# Fitting an antibody to a greasy patch with a charged rim

The target, a sporulation protein from Fictibacillus, presents valines and isoleucines beside acidic loops and an exposed arginine. A binder must cover the nonpolar surface without stripping water from charges that it cannot pair. Here the binder is an antibody Fv, numbered sequentially along each chain. All structures and changes in binding are computed, and none is confirmed by measurement.

Target sequence: MLKKCMSLFKLGQATIDLKLDSYELKPGENVNGFFLLKGRWMKQIIKRLECDLIVQNQEDKTERMIESVTTIYMSKELTPDGSIEIPMSYQLPDDLISSSPTVTYRLQTRLICDKSRCVDHDEITICG

Starting design: VH: EVQLVQSGAEVKKPGSSVKVSCKASGGTFNHYTFSWVRQAPGQGLEWMGVIIPSRGRTNYAQKFQGRVTITADESTSTAYMELSSLRSEDTAVYYCARDFLLLPYGGFAYWGQGTLVTVSS VL: NFMLTQPHSVSESPGKTVTISCTRSSGSINRLYLQWYQQRPGSAPTTVIYEGSNRPSGVPDRFSGSIDSSSNSASLTISGLKTEDEADYYCQSGDKSSKTVVFGGGTKLTVL

A model of the two together, with the target as the first chain:
């Protein structure tokens, strides 16, 4: 019973998803898309949204933040079954190296609410 | 295993030039940037400059501008530093260093063993 | 350009904790461009902290790094001091806009 209640509680939390117009990109390109925030049966107040560009190097097992993509401070109620779309536009650094099996990139999105925290990861491919 | 292996010690006369090599192994050469850092006897570390091989670009510390040339050869995975118009105060150990990944003014992950250059008459 | 200022020397007993400071003279410390290196006599430097607080593989977790924005400084903390920790320690930072890399003057750690 407790385990089932914990699972239902997590299902009641808000979700965050970043939707991009393209996941194959070039250095220096403008990346466009939107963040989709969906409410569940729990009411939550959104405090901020953070999105970071992360690189992972498989050769030495490290990862690091290249830069912050955006940080949006807010105080907004996300109602049950409600949704909010926040447009996103970001110019990639022009000095990125191409994606390979050993060098990978992702956008990491964190939604910080009054009672919870959600994370979304979106792999992107840097071509050329 | 990542290694940076430098050329051997050199003794030079004032007014001459020295060219130090740094052969990198373990990794894809063009995924990294390479810096040169020197250390005079009993002194601290001093950054000289960086090469970004994938972009064919270099940047030098102002103190060495006009005297230092940093080059790279991807086919041999080797970076080079040449210092001209040598003076006795250029006596130092010269290190090459590789970054973690594509961060030209950031931290170094690996260091070469160092090359002693002695400038004496 | 900016400078990084470190104490010339610090000492402490085995098993104790030491903190080495690194203060930036102008412009704000950027965590992504703040590193610490250890150098034993006669050896090349080795990286003990990168990007403010990260440890490369093989560096013991008794080494930690932190940044204090209000004092514009970074700290290297070594707990549970061992005699093999006796070395010179350098902080280093870069500045992408000015295309420079700067080292602190170095701190000699003596383990008594």
């Amino acid at each position: 019973m407790l385990k089932k209640c914990m699972s239902l509680f997590k299902l009641g939390q808000a979700t965050i998803d970043l939707k991009l117009d393209s996941y194959e990109l070039k250095p220096g390109e403008n990346v466009n898309g939107f963040f989709l925030l969906k409410g569940r049966w729990m009411k939550q107040i959104i405090k901020r949204l953070e999105c970071d560009l992360i690189v992972q190097n498989q050769e030495d097992k490290t990862e690091r933040m290249i830069e912050s993509v955006t940080t949006i401070y807010m105080s907004k109620e996300l109602t049950p079954d409600g949704s909010i779309e926040i447009p996103m536009s970001y110019q990639l650094p022009d000095d990125l190296i191409s994606s390979s099996p050993t060098v990978t990139y992702r956008l990491q999105t964190r939604l910080i609410c009054d009672k919870s925290r959600c994370v979304d990861h979106d792999e992107i491919t840097i071509c050329g | 295993e990542v290694q940076l292996v430098q050329s051997g010690a050199e003794v030079k006369k004032p007014g001459s030039s020295v060219k130090v090599s740094c052969k990198a192994s373990g990794g894809t050469f063009n995924h990294y940037t390479f810096s040169w850092v020197r250390q005079a006897p009993g002194q601290g570390l001093e950054w000289m400059g960086v090469i970004i091989p994938s972009r064919g670009r270099t940047n030098y510390a102002q103190k060495f501008q006009g005297r230092v040339t940093i080059t790279a050869d991807e086919s041999t995975s080797t970076a080079y530093m040449e210092l001209s118009s040598l003076r006795s105060e250029d006596t130092a150990v010269y290190y090459c260093a590789r970054d973690f990944l594509l961060l030209p003014y950031g931290g170094f992950a690996y260091w070469g063993q160092g090359t002693l250059v002695t400038v004496s008459s | 350009n900016f400078m990084l200022t470190q104490p010339h020397s610090v000492s402490e007993s085995p098993g104790k904790t030491v903190t080495i400071s690194c203060t930036r003279s102008s412009g704000s410390i950027n965590r992504l461009y703040l590193q610490w290196y250890q150098q034993r006599p006669g050896s090349a430097p080795t990286t003990v902290i990168y990007e403010g607080s990260n440890r490369p593989s093989g560096v013991p977790d008794r080494f930690s790094g932190s940044i204090d924005s209000s004092s514009n400084s970074a700290s290297l903390t070594i707990s549970g001091l061992k005699t093999e920790d006796e070395a010179d320690y350098y902080c280093q930072s870069g500045d992408k806009s000015s295309k420079t890399v700067v080292f602190g003057g170095g701190t000699k750690l003596t383990v008594l």

Antibody residues are marked heavy or light, and unmarked residues belong to the target. The starting design is the first running best.

## The heavy loops and light-chain flank

The first candidate, heavy L101Y, replaces a CDR-H3 leucine that rests on V55 and V103 and hydrogen-bonds through its backbone to R64. Following this mutation, the complex shows essentially unchanged predicted binding, so leucine stays. The pose shifts, and tyrosine lies against V55, Q56 and N57. Heavy R55 trades its D95 salt bridge for a hydrogen bond to the L96 backbone, one of several exchanges that may cancel out.

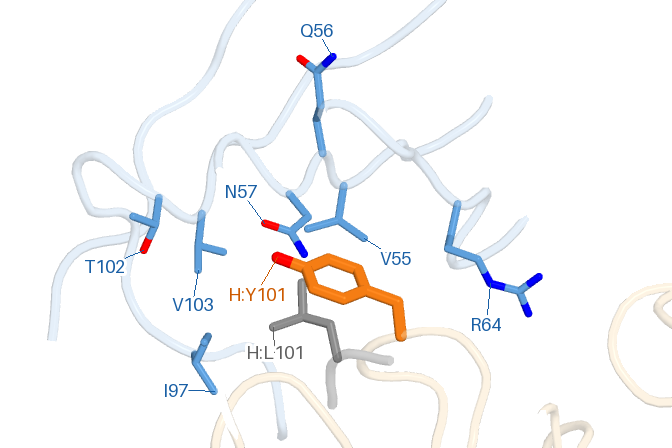
Heavy L101Y near target V55, N57 and V103, with the old side chain gray, the new one orange and target residues blue. In every panel, a dashed line is a polar contact in that particular model; the description keeps to bonds found in a majority of the models.

Heavy T28S/L102I with light L32F/E51R alters residues that meet E59, I97, M65 and R64, respectively. What this combination produces is weaker predicted binding. No reliable pose emerges. Repulsion is a plausible contributor, since light E51 forms a salt bridge with R64 and arginine reverses its charge.

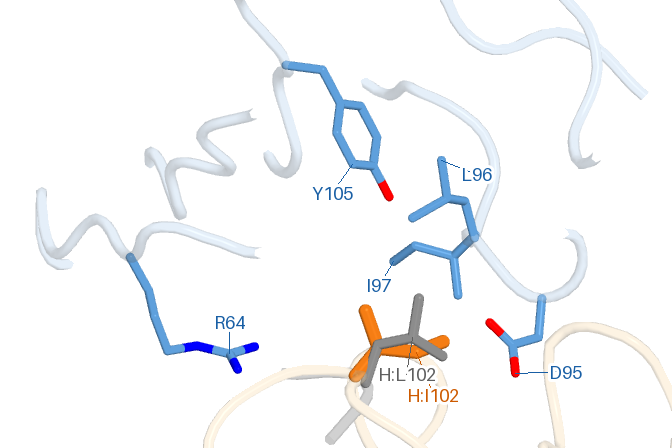
Heavy L102I near target D95, L96 and I97.

Heavy T28D/H31Q/L101Q/L103N changes the threonine whose backbone binds E59, along with side chains covering V55, R64, I97 and V103. If the binder takes on these mutations, its engagement is expected to be impaired. The pose is uncertain, but amides may cover nonpolar surface poorly, and aspartate may repel E59.

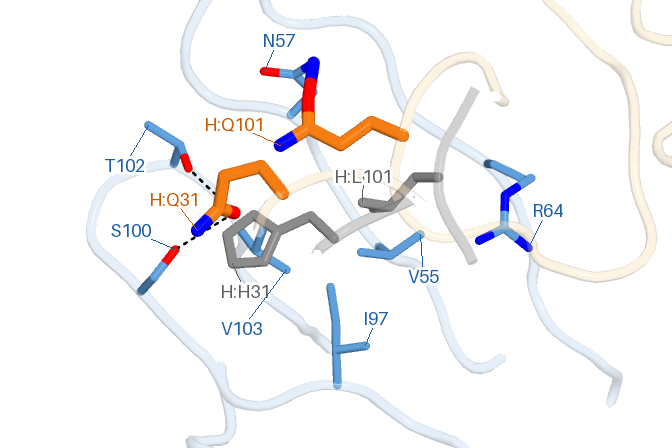
Heavy L101Q/H31Q near target V55, I97 and V103.

Next comes heavy F100Y/L101D with light Y50N/K96D. The heavy F100 backbone binds N57, heavy L101 covers the valines, light Y50 grazes T62, and light K96 has no steady partner. This sequence is predicted to bind more loosely. Its placement is unresolved; burying a carboxylate against valines could be costly, though that change is not tested alone.

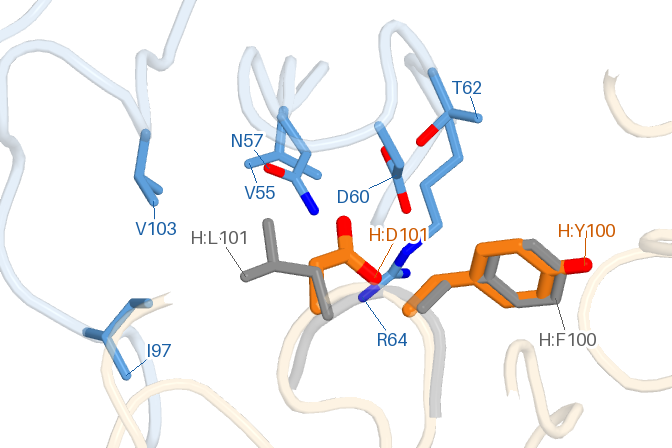
Heavy L101D/F100Y, laid onto the earlier pose, near target V55, N57 and V103.

Heavy H31R replaces only the histidine lying against I97 and V103. Following this mutation, modelled binding is impaired. There is no dependable pose, but a long, charged side chain may suit this patch less well than a compact ring.

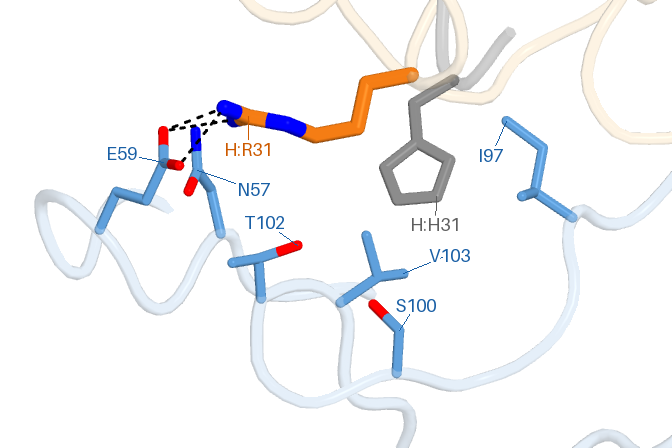
Heavy H31R near target I97, T102 and V103.

Heavy Y32H/R98K/L102E/L103W changes a tyrosine hydrogen-bonded to N57 and E59, an arginine brushing D60, and leucines on I97 and R64. What these mutations produce is weaker computed binding. The geometry is uncertain, so lost hydrogen bonds, an acid beside I97 and tryptophan's bulk all remain possible causes.

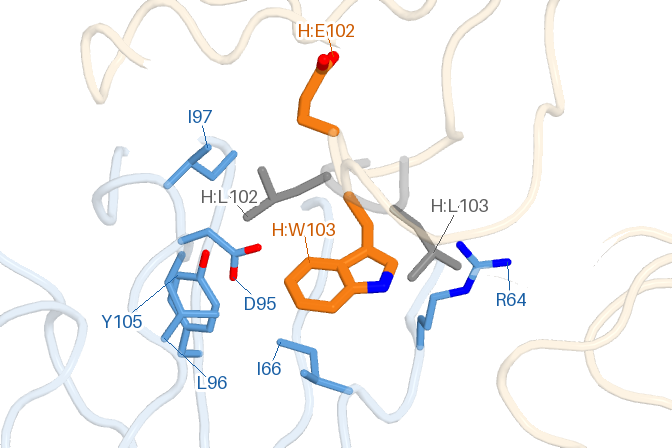
Heavy L103W/L102E near target R64, D95 and I97.

Heavy L102Y puts an aromatic ring in place of the leucine on I97. With this mutation, engagement is expected to be roughly preserved, and the starting design remains the running best. Tyrosine keeps the I97 contact, leans on D95 and hydrogen-bonds to its backbone. Losing the salt bridge from heavy R55 to D95 and the backbone bond from heavy T28 to E59 may offset those gains.

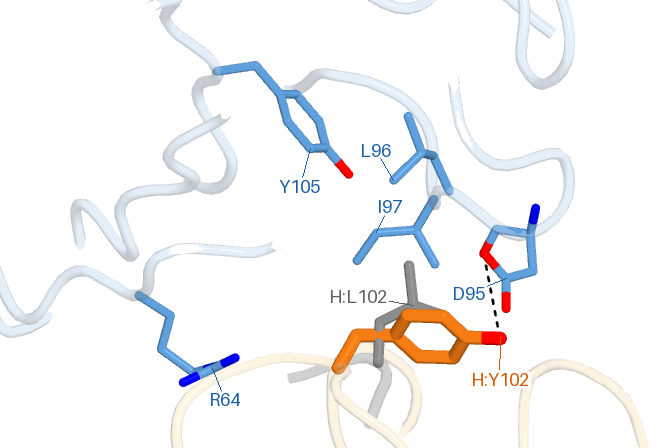
Heavy L102Y near target D95, L96 and I97.

Heavy G27D/T28S/Y32W/Y110L faces an acidic loop: heavy G27 and heavy Y110 skim E59 and D60, heavy T28 binds E59, and heavy Y32 binds N57 and E59. This sequence is predicted to bind more loosely. No pose can be trusted, but an added acid and the loss of the heavy Y32 hydroxyl are plausible liabilities.

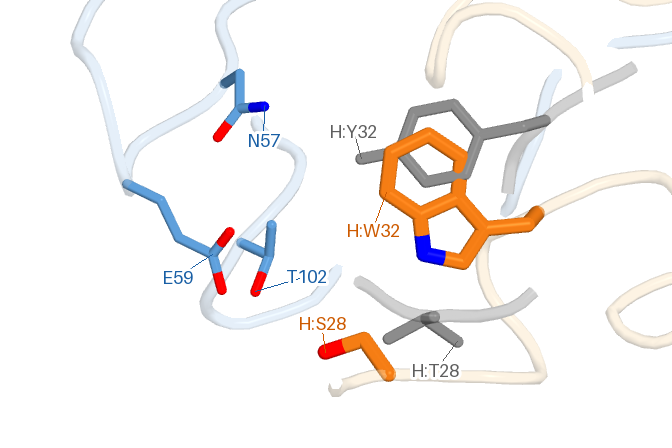
Heavy Y32W/T28S near target N57, E59 and T102.

Light L32Y enlarges the leucine resting on M65. Following this mutation, the complex shows impaired predicted binding. The ring may fit poorly, although no settled pose is available to explain the loss.

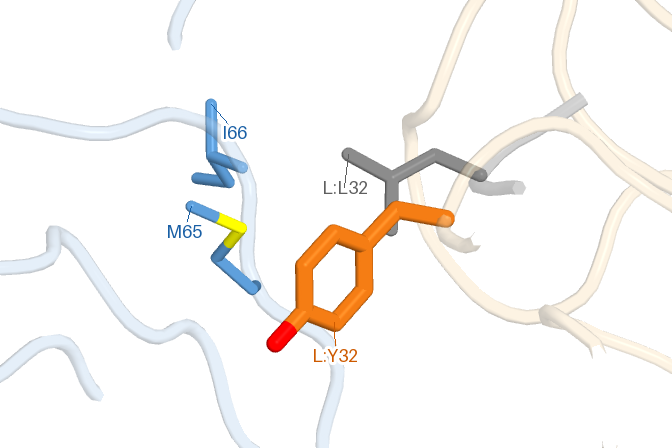
Light L32Y near target M65 and I66.

## CDR-H2 and the aspartate loop

Heavy I52L, again made on the starting design, moves the branch point of a side chain with no steady target contact. What it produces is far tighter predicted binding, and it enters the running best. Leucine now lies against D95 in a shifted pose. Heavy R55 gives up its D95 salt bridge to hydrogen-bond with the backbones of L96 and G128, and heavy T28 gains a hydrogen bond to E59. Branching farther from the backbone may let the whole interface settle differently.

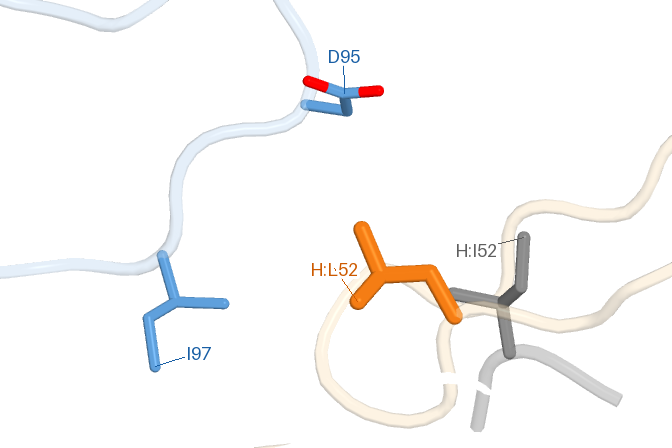
Heavy I52L near target D95 and I97.

Heavy R57K replaces an arginine that both pairs with the D94 carboxylate and hydrogen-bonds to its backbone. If the binder takes on lysine, its engagement is expected to be enhanced, and the mutation is carried forward. Only the salt bridge remains, so the contacts do not explain the gain.

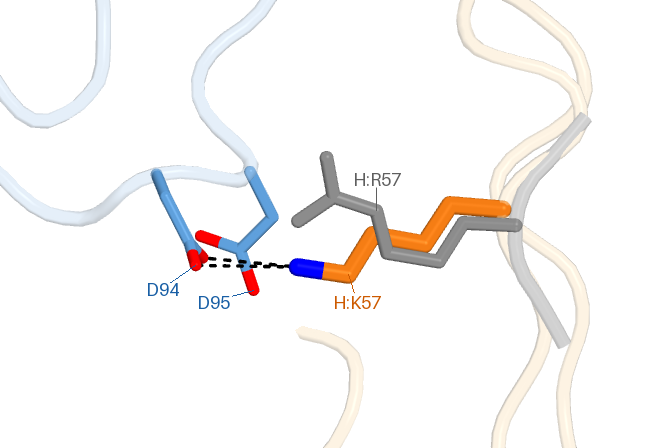
Heavy R57K near target D94 and D95.

Heavy R55M removes the guanidinium group that binds the L96 and G128 backbones. The sequence containing it is predicted to bind far more loosely, so arginine stays. Methionine rests on D95 and I97, but its side chain cannot donate those hydrogen bonds, and heavy K57 loses its D94 salt bridge. Either loss may contribute in this background.

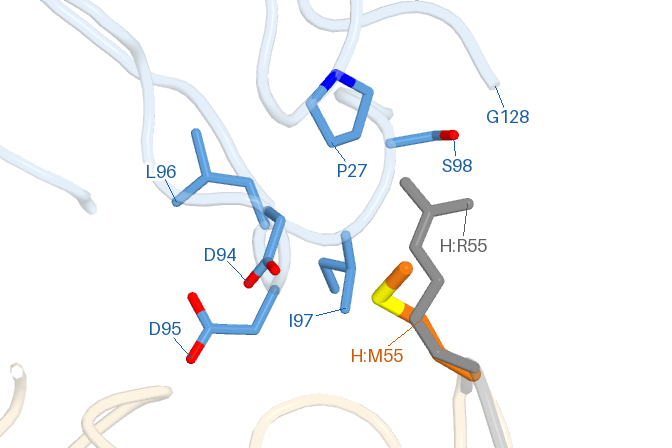
Heavy R55M near target D95, L96, I97 and G128.

## CDR-H3 and its neighbours

Heavy L102P exchanges the leucine on I97 for proline. Following this mutation, the complex shows improved predicted binding, making a new running best. Proline sits against D95, heavy H31 gains contact with I97, and heavy T28 and heavy Y32 gain hydrogen bonds to E59. Losses include the heavy K57 salt bridge and the contact of heavy L101 with V55. Proline restricts backbone rotation and may hold the loop in a favorable shape.

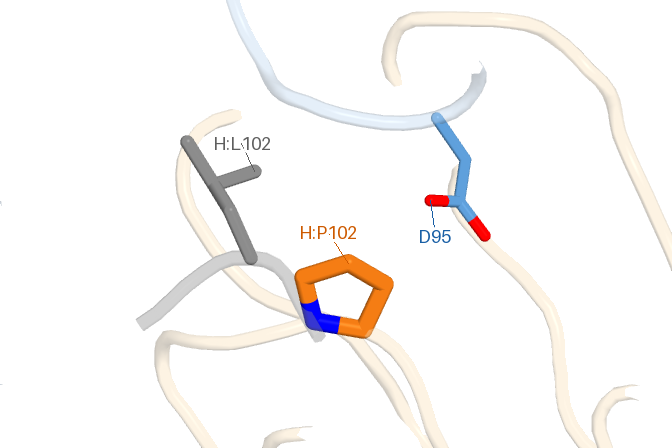
Heavy L102P near target D95, with the old binder laid onto the new pose.

Heavy R55M is now tried on the proline-containing design, where arginine still binds the L96 and G128 backbones. What it produces here is essentially unaltered predicted binding, and the running best stands. Methionine again meets D95. Those backbone bonds therefore seem dispensable here; perhaps the earlier penalty involves the heavy K57 salt bridge, which this design already lacks.

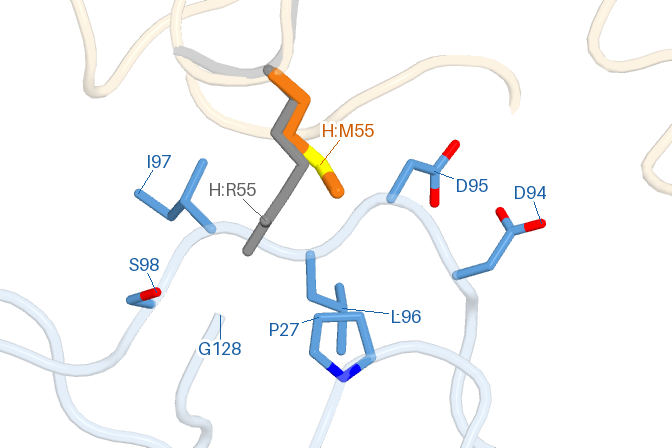
Heavy R55M near target D94, D95, L96 and G128.

Heavy S54N/R55M with light Y33F/P56F replaces that same arginine, a serine grazing I97, a tyrosine skimming I66 and E67, and a proline without steady contact. If the binder takes on this set, its engagement is expected to be enhanced, and all four mutations are kept. Heavy M55 meets D95 and light F33 lies against E67, while heavy N54 remains marginal and light F56 finds no steady partner. Heavy P102 gains contact with L96, heavy Y105 with E67, and light E51 with R64. Broader packing may explain the gain, but no single mutation can take credit.

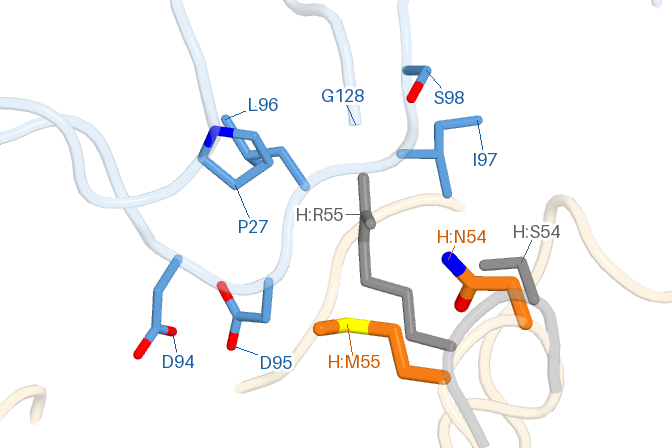
Heavy R55M/S54N near target D95, I97 and G128.

Heavy P102L restores leucine where proline now touches D95 and L96. This sequence is predicted to bind far more loosely, so proline stays. No reliable pose results, which is consistent with the interface now depending on the loop shape that proline favors.

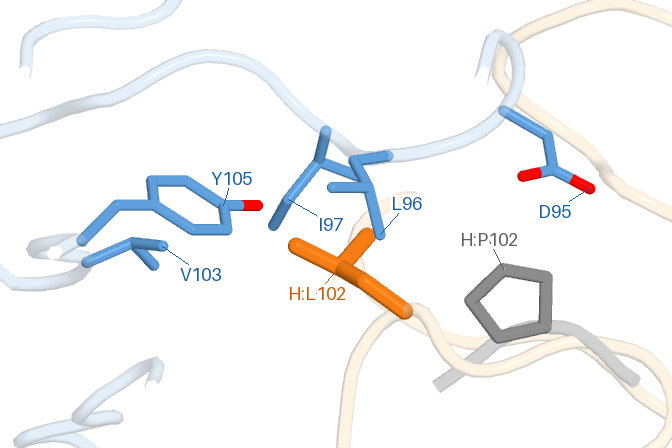
Heavy P102L, laid onto the earlier pose, near target D95, L96 and I97.

Heavy Y105H shrinks a ring that spans I66, E67 and P93. Following this mutation, modelled binding is greatly impaired, and tyrosine is retained. Histidine only brushes D95, while heavy P102 loses L96, light F33 loses E67, and light E51 no longer packs against M65. The larger ring probably both covers the target and supports neighbouring contacts.

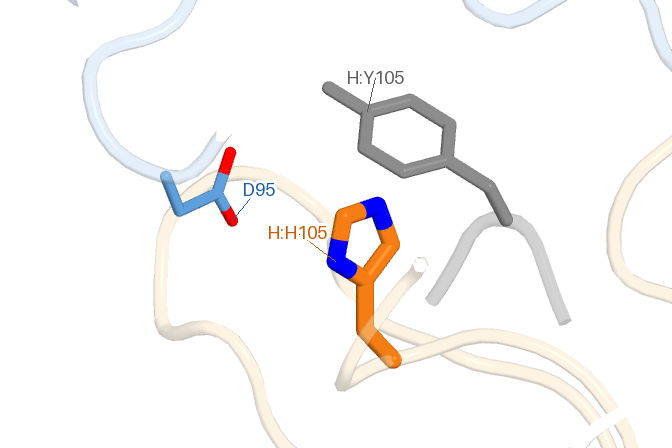
Heavy Y105H near target D95, with the old binder laid onto the new pose.

## The whole interface

The overall best design carries heavy I52L/S54N/R55M/R57K/L102P and light Y33F/P56F. It is predicted to bind far more tightly than the start, with a confidently modelled interface.

Final design: VH: EVQLVQSGAEVKKPGSSVKVSCKASGGTFNHYTFSWVRQAPGQGLEWMGVILPNMGKTNYAQKFQGRVTITADESTSTAYMELSSLRSEDTAVYYCARDFLPLPYGGFAYWGQGTLVTVSS VL: NFMLTQPHSVSESPGKTVTISCTRSSGSINRLFLQWYQQRPGSAPTTVIYEGSNRFSGVPDRFSGSIDSSSNSASLTISGLKTEDEADYYCQSGDKSSKTVVFGGGTKLTVL

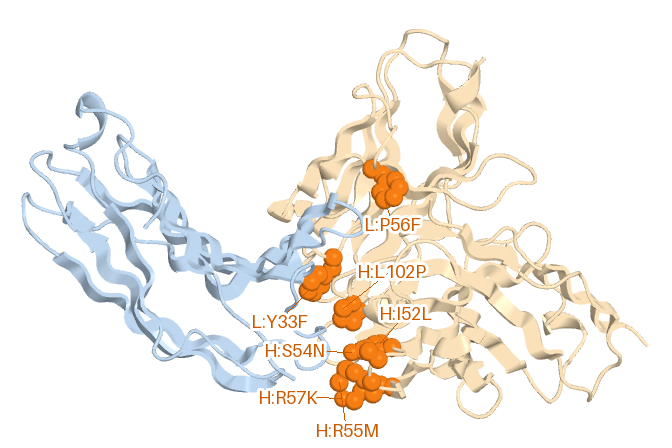
The final complex, with the target pale blue, the binder pale orange and side chains that differ from the start as orange spheres.

The predictions favor a nonpolar CDR-H3 centre: heavy F100 over V55, I97 and V103, heavy L101 against R64 and I66, and a large aromatic ring at heavy 105. Beside D95 they favor leucine at heavy 52 and proline at heavy 102, with lysine preferred to arginine at heavy 57. Heavy 55 accepts methionine only in some backgrounds.

Around this centre, the favored model pairs the polar rim. Heavy T28 and heavy Y32 hydrogen-bond to E59, heavy D99 and light E51 balance R64, light K96 pairs with E67, and light K99 pairs with D94 and D95, although none of these is tested alone.

The predictions disfavor arginine at heavy 31, tyrosine at light 32, histidine at heavy 105 and a return to leucine at heavy 102. More tentatively, since the evidence comes from combined mutations, they argue against strongly polar side chains on the greasy patch and like charges facing each other across the rim.